# Mutating a minibinder against a SnoaL-like protein

The target was a SnoaL-like domain-containing protein from an unclassified Phenylobacterium.

Target sequence: MSAAENKRLMQTAFEALGRGDSRPYLDLLDDDFTFTITGQTPWSRTIAGKAAVRRELFGPLFAQFADQYTAQLVNLIAEGDTVVVEHRGCVTTKGGKLYNNEYCLVCRLENGKLKSVKEYADSLLVDRVLDPPPWAQAEGSA

Starting minibinder: GRIRSATEAVRALNALIDQAQDPRRAEAKLERLSEVLDFFEEEPIHLQLIDEIEMVAIDLPDSSPLAREMKRRILEAVARIRRKRRQ

In silico complex, binder last:
């Protein structure tokens, strides 16, 4: 698919996320989709496979939110099979903290499907606001 | 133990999914699943989390009777939650 077509797919997905609807984004995920959170936060790792990403990352992350996560699309840059997405998130955690990170996502598409996302974001905000992910929590921690 | 948070519920669900192909203690696993699903139906969880729960069930291989029953129960609970949210 062309860079312009890849850009339109990502634009549609992130406009839906702007309304709190994750389904168009989730429908883009290839079965072999990988997600990388960069940096050195407890959440930072690469998870391979759509099922694993949804189960190990998205589920536990959304479980911390009191409401729908929304995205404000800021910019889209597309070249070849790559789309760079700049967006601002907004959600309140169940603990009452605002989680409004700013993201730069390096996304790779193949045949109209999202093959990978590498997420760059404010690690300080992650550390201050989010509880650790399941793989960073010991059994018996709250 | 009693499930007290969405984080605990998701963790318990994932643990059950990991055991779905092992038929041992199937009745206990289904009872635990009922506790998890009751939590999701009783608590005000947002639609994006419900979407993730649904996809866990859709992605569950139905290669065993236990896995098929788990999938059926999860999807029925999701359907009930969605109907209530439309109210």
């Amino acid at each position: 698919m062309s860079a312009a077509e890849n850009k339109r797919l990502m634009q549609t997905a992130f406009e839906a996320l702007g309304r709190g609807d994750s389904r168009p984004y989730l429908d883009l995920l290839d079965d072999d989709f990988t997600f990388t959170i960069t940096g050195q936060t407890p959440w930072s790792r690469t998870i391979a496979g759509k099922a694993a990403v949804r189960r190990e990352l998205f589920g536990p992350l959304f479980a911390q939110f009191a409401d729908q996560y929304t995205a404000q699309l800021v910019n889209l840059i597309a070249e070849g099979d790559t789309v760079v997405v700049e967006h601002r998130g907004c959600v309140t955690t169940k603990g009452g903290k605002l989680y409004n990170n700013e993201y730069c996502l390096v996304c790779r598409l193949e045949n109209g499907k999202l093959k990978s996302v590498k997420e760059y974001a404010d690690s300080l905000l992650v550390d201050r606001v989010l509880d650790p992910p399941p793989w960073a929590q010991a059994e018996g921690s709250a | 133990g009693r499930i007290r948070s969405a984080t605990e519920a998701v963790r318990a669900l994932n643990a059950l999914i990991d055991q779905a192909q092992d038929p041992r203690r199937a009745e206990a696993k289904l009872e635990r699943l009922s506790e998890v699903l009751d939590f999701f139906e009783e608590e005000p969880i947002h639609l994006q989390l419900i979407d993730e729960i649904e996809m866990v069930a859709i992605d569950l291989p139905d290669s065993s009777p236990l896995a098929r029953e788990m999938k059926r129960r999860i999807l029925e609970a999701v359907a009930r939650i969605r109907r209530k949210r439309r109210q």

Every structure and every effect on binding described here was computed, not measured.

## Design 1: Glu52→Arg

We began with Glu52→Arg, in the binder's third helix, and predicted binding was greatly reduced. The glutamate had formed a salt bridge with the target's Arg54 and rested against Phe58, Gly59 and Phe62. With arginine, the calculation could not place the binder reliably, perhaps because a positive charge now faced another.

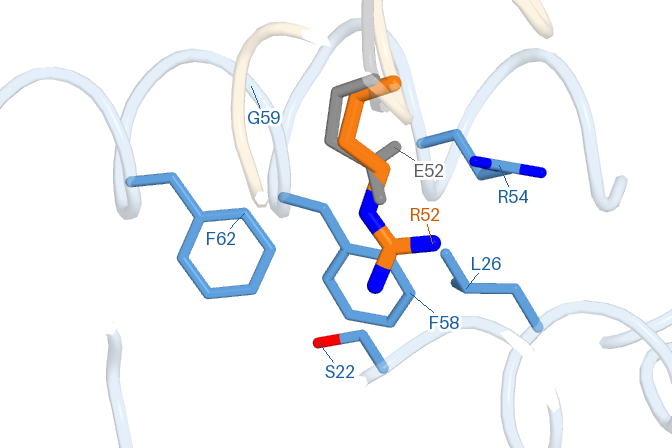
Glu52→Arg overlaid on the earlier design's pose, with the old side chain gray, the new one orange, and target residues, including Arg54, Phe58 and Phe62, blue. Throughout, dashed lines are the polar contacts of just the one model drawn; some don't hold up in repeat predictions, and the text doesn't count them.

## Design 2: Arg11→Asn and Val56→Glu

Arg11→Asn with Val56→Glu had a negative predicted effect. In the first helix, position 11 gave up a faint contact with the target's Gln137. In the third, Val56 had only grazed the target's Arg55, whereas glutamate formed salt bridges with Arg54 and Arg55. However, the binder's Val10 left the target's Pro60, and its Asn14 and His46 lost hydrogen bonds to the target's backbone. Those losses may have outweighed the gains, though neither mutation could be singled out.

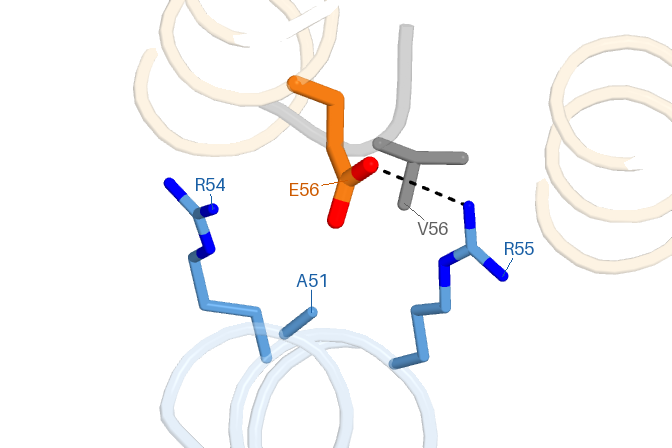
Val56→Glu with the target's Ala51, Arg54 and Arg55.

## Design 3: His46→Asn

His46→Asn, in the loop before the third helix, improved predicted binding. Histidine had lain against the target's Phe62, Phe65, Asp67 and Gln68, hydrogen-bonding to the backbone of Phe62. Asparagine gave up that packing but bonded to the backbones of both Phe62 and Phe65. A compact amide probably suited this exposed backbone better than a ring. This became the best design so far.

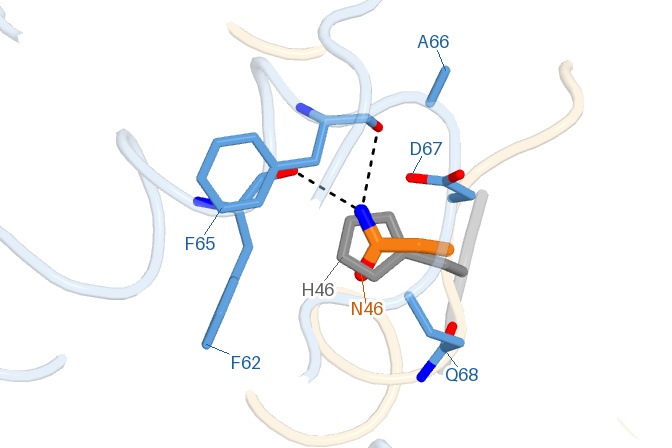
His46→Asn beside the target's Phe62, Phe65, Asp67 and Gln68.

## Design 4: Leu47→Thr

The calculation disfavored Leu47→Thr, early in the third helix. Leucine had used its backbone to hydrogen-bond with the target's Gln68, and threonine both bonded to and leaned on that residue. The contacts did not explain the decline, although threonine's branched side chain is generally less comfortable in a helix.

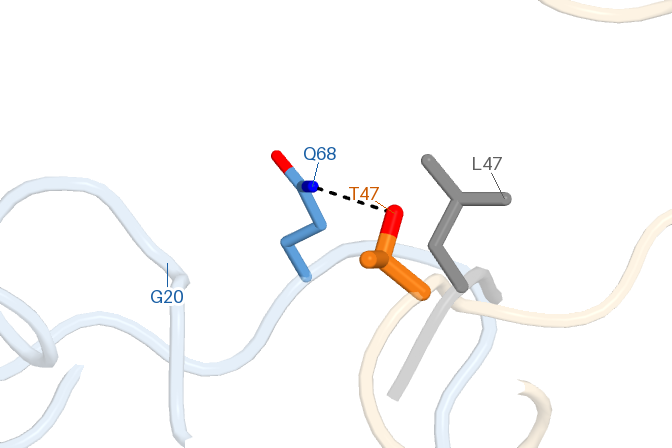
Leu47→Thr near the target's Gly20 and Gln68.

## Design 5: Asn14→Thr and Glu52→Arg

With Asn14→Thr and Glu52→Arg together, predicted binding was sharply reduced. Asn14, in the first helix, had engaged the target's Arg55, and Glu52 had paired with its Arg54. No dependable arrangement of the complex emerged. Arg52 had done the same alone, so we learned little about threonine.

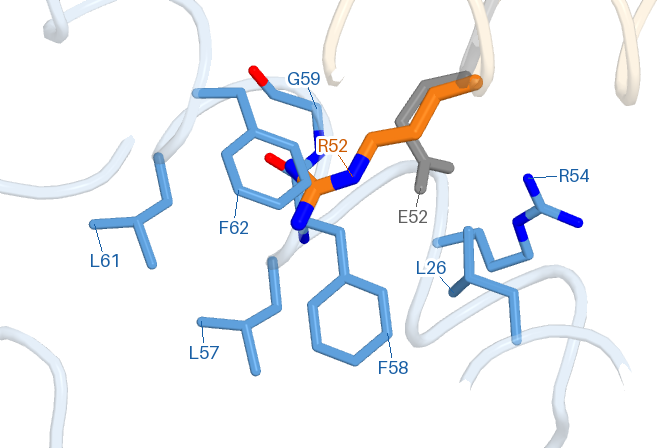
Glu52→Arg superimposed on the earlier design's pose, with target residues including Leu26, Arg54, Phe58 and Phe62.

## Design 6: Asp51→Glu

For Asp51→Glu, in the third helix, the predicted effect was negative. Aspartate had formed a salt bridge with the target's Arg23, while glutamate merely lay against it. The charge was the same, but the extra methylene may have carried it out of position.

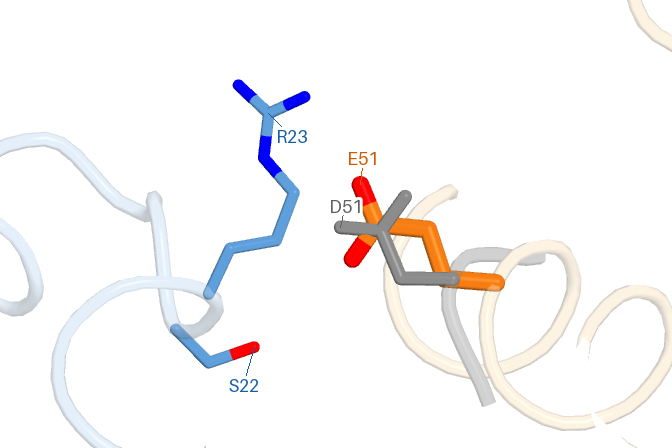
Asp51→Glu with the target's Ser22 and Arg23.

## Design 7: Met55→Tyr

Met55→Tyr, further along that helix, was favored by the calculation. Methionine had touched only the target's Arg54. Tyrosine also reached Arg23 and Leu26 and hydrogen-bonded to Asp27. These contacts may have contributed, even as the binder's Asp51 and Glu52 lost their salt bridges. Tyr55 joined Asn46 in the best design so far.

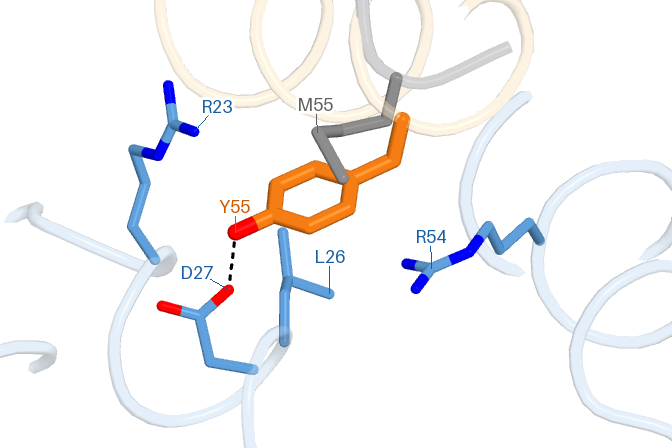
Met55→Tyr among the target's Arg23, Leu26, Asp27 and Arg54.

## Design 8: Asn14→Asp and Glu52→Leu

Asn14→Asp plus Glu52→Leu left predicted binding essentially unchanged, and neither was kept. Aspartate traded a hydrogen bond to the backbone of the target's Arg55 for a salt bridge with that residue. Leucine retained glutamate's contacts with the target's Leu26 and Phe58 and added Arg54. An acid at position 52 therefore seemed dispensable here, although the mutations might have offset each other.

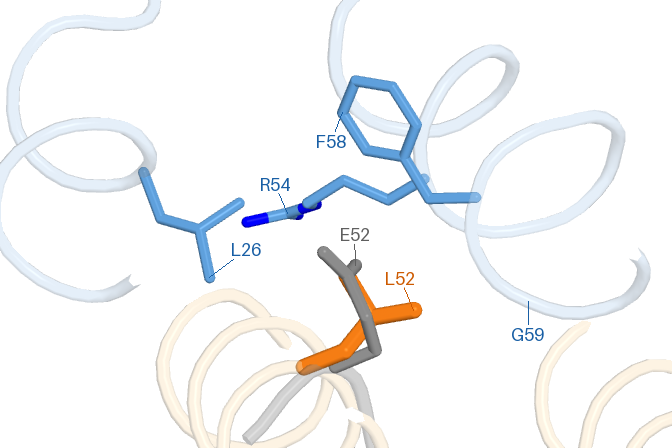
Glu52→Leu with the target's Leu26, Arg54, Phe58 and Gly59.

## Design 9: Arg11→Lys and Tyr55→Arg

Predicted binding was reduced by Arg11→Lys with Tyr55→Arg. Lys11 lost arginine's glancing contacts with the target's Gln137 and Glu139. The binder's new Arg55 kept tyrosine's neighbors and formed a salt bridge with the target's Asp27, but it also put positive charge beside the target's Arg23 and Arg54. Repulsion was plausible, though neither mutation was tested alone.

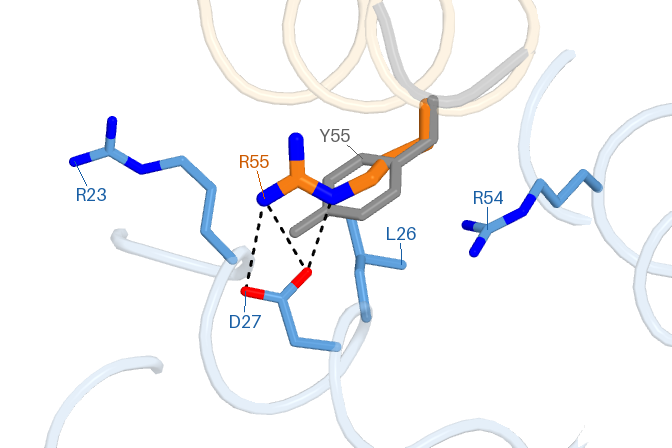
Tyr55→Arg beside the target's Arg23, Leu26, Asp27 and Arg54.

## Design 10: Tyr55→Trp

Tyr55→Trp had a positive predicted effect. Tryptophan left the target's Arg23, Leu26 and Asp27 and settled against Lys50, Ala51 and Arg54. Meanwhile the binder's Glu52 regained its salt bridge with Arg54, as its Asp59 lost one, and Leu47 recovered a backbone hydrogen bond with the target's Gln68. The benefit may have come from this wider adjustment as much as from the ring. The best design so far now carried Asn46 and Trp55.

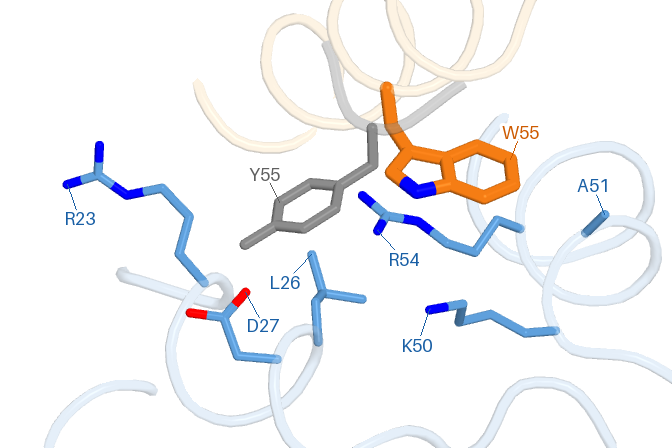
Tyr55→Trp with the target's Arg23, Leu26, Asp27, Lys50, Ala51 and Arg54.

## Design 11: Ser64→Thr

Ser64→Thr made no real difference to predicted binding and was dropped. Neither side chain at this binder loop position stayed in touch with the target.

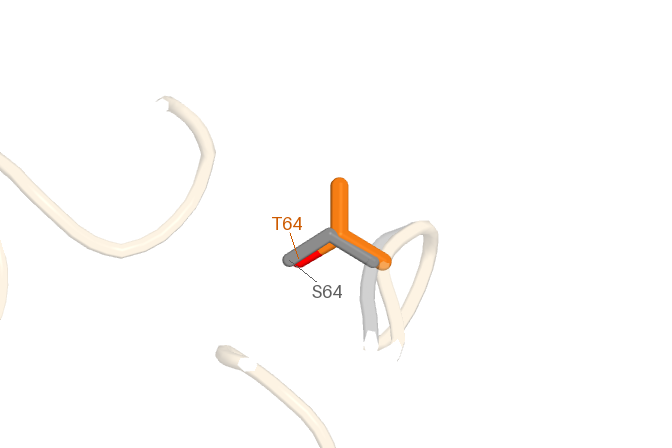
Ser64→Thr, with no target residue near enough to draw.

## Design 12: Glu8→Gln

The predicted effect of Glu8→Gln was neutral, so it was set aside. It removed a charge from the first helix, where neither residue made lasting contact with the target.

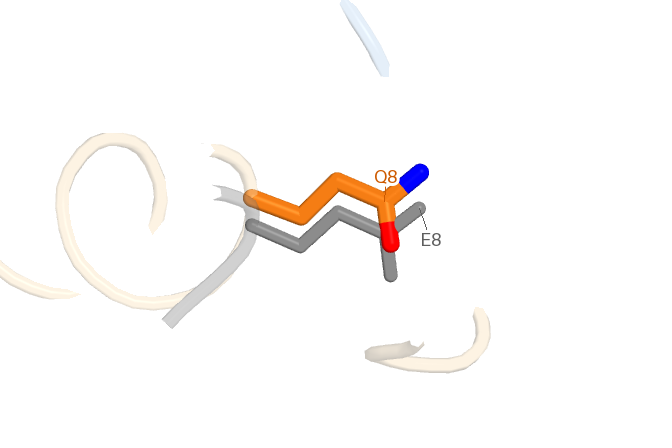
Glu8→Gln, with no target residue close enough to show.

## Design 13: Leu49→Met

Leu49→Met, in the third helix, was strongly disfavored by the calculation. Both side chains sat against the target's Gly59, Phe62 and Ala63, so the contacts offered no explanation. Possibly branched leucine fitted this hydrophobic patch more snugly than the longer, more flexible methionine.

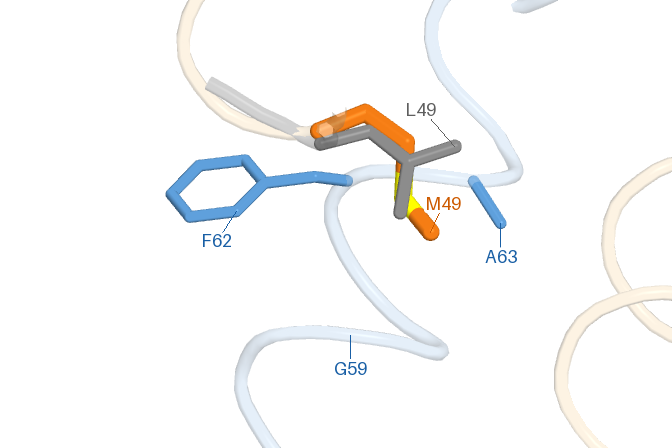
Leu49→Met against the target's Gly59, Phe62 and Ala63.

## Design 14: Trp55→Ala

After Trp55→Ala, predicted binding was about the same. Alanine lost the target's Lys50 and Ala51 but still touched Arg54. Nearby, the binder's Asp51 gained a backbone hydrogen bond with Arg54, and its Val56 met the target's Arg55. A large ring was evidently not required, perhaps because neighbors could compensate. Tryptophan stayed.

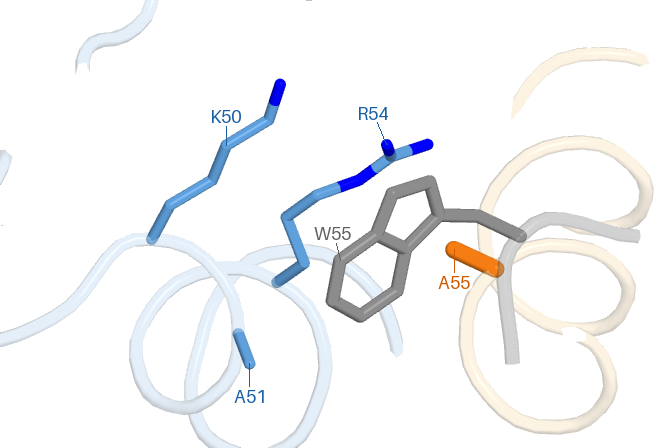
Trp55→Ala with the target's Lys50, Ala51 and Arg54.

## Design 15: Arg11→Gln

Arg11→Gln left predicted binding effectively unchanged and was not retained. Arginine had hydrogen-bonded to the target's Gln137, whereas glutamine only brushed Pro134 and Gln137. That bond apparently mattered little.

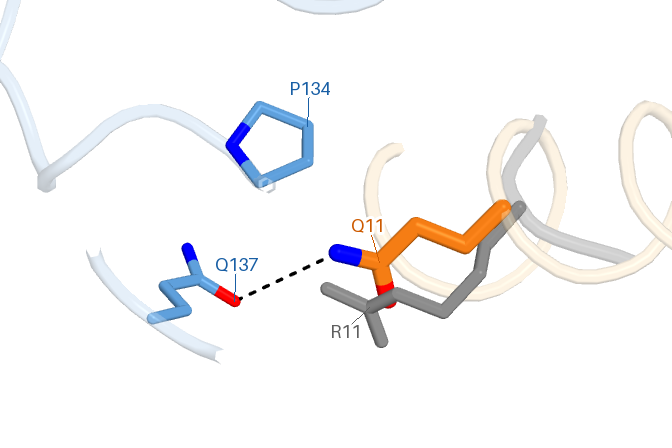
Arg11→Gln near the target's Pro134 and Gln137.

## Design 16: Glu8→Gln and Leu47→Glu

Combining Glu8→Gln with Leu47→Glu improved predicted binding. Position 8 remained clear of the target, and Glu47 kept leucine's backbone hydrogen bond to the target's Gln68. Since Gln8 alone had been neutral, Glu47 was the likelier cause. The contacts did not show why, but glutamate generally suits the start of a helix, and this face of the target was rich in positive charge. Both mutations entered the best design so far.

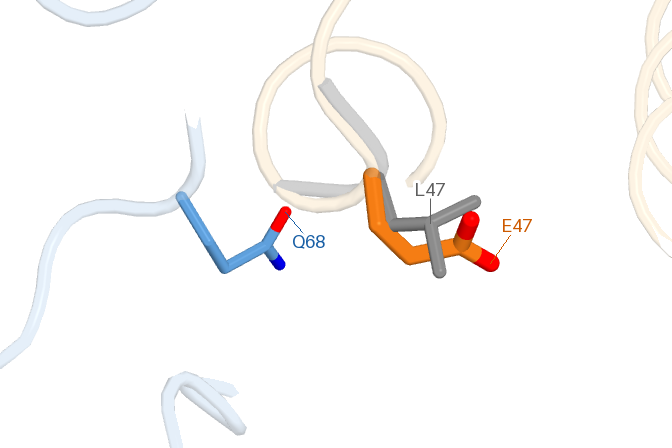
Leu47→Glu beside the target's Gln68.

## Design 17: Arg11→Ala

With Arg11→Ala, predicted binding held steady, and arginine was kept. Alanine lost only a fleeting contact with the target's Gln137, again suggesting that this position contributed little.

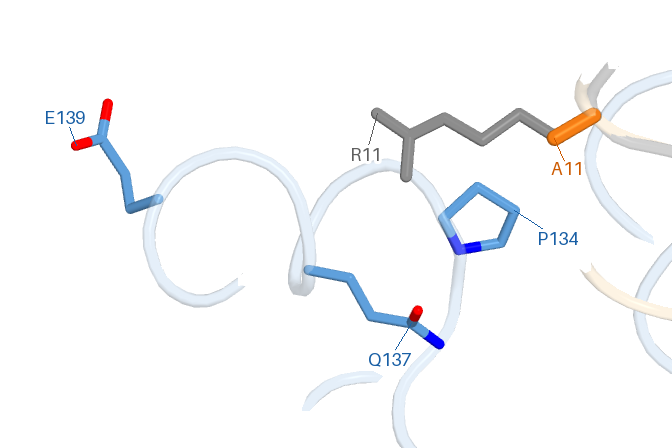
Arg11→Ala with the target's Pro134, Gln137 and Glu139.

## The resulting binder

The best design overall was design 16, carrying Glu8→Gln, His46→Asn, Leu47→Glu and Met55→Trp. Its predicted binding was greatly improved over the start, and its interface was modelled with confidence.

Final sequence: GRIRSATQAVRALNALIDQAQDPRRAEAKLERLSEVLDFFEEEPINEQLIDEIEWVAIDLPDSSPLAREMKRRILEAVARIRRKRRQ

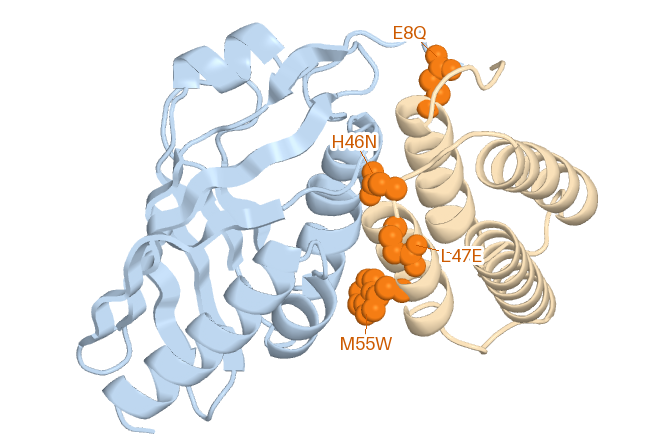
The final complex, with the target pale blue, the binder pale orange, and side chains that differ from the start as orange spheres.

## What the predictions favored

The modelled interface centered on the binder's third helix and the loop before it. The predictions favored a small amide at position 46, bonding to the backbone of the target's Phe62 and Phe65, and leucine at 49, against Gly59, Phe62 and Ala63. The binder's Gln48, never mutated, hydrogen-bonded to the target's Gly20, Ser22 and Tyr69. From the first helix, Ala6 and Val10 covered the target's Ala63 and Pro60, while Asn14 and Asp18 held its Arg55.

Near the target's arginines, the calculation preferred acidic or uncharged binder residues: aspartate at 51, glutamate at 52 (or leucine, alongside Asp14), and tryptophan at 55, where alanine did about as well. Glutamate was favored at 47, tested together with Gln8. Positions 8, 11 and 64 tolerated the single mutations tried.

Above all, the predictions argued against Arg52 and Met49 in the binder. Thr47 and Glu51 were also disfavored, as were the pairs containing Arg55 or Glu56. A new salt bridge was no guarantee of better predicted binding, and a seemingly conservative mutation could be costly.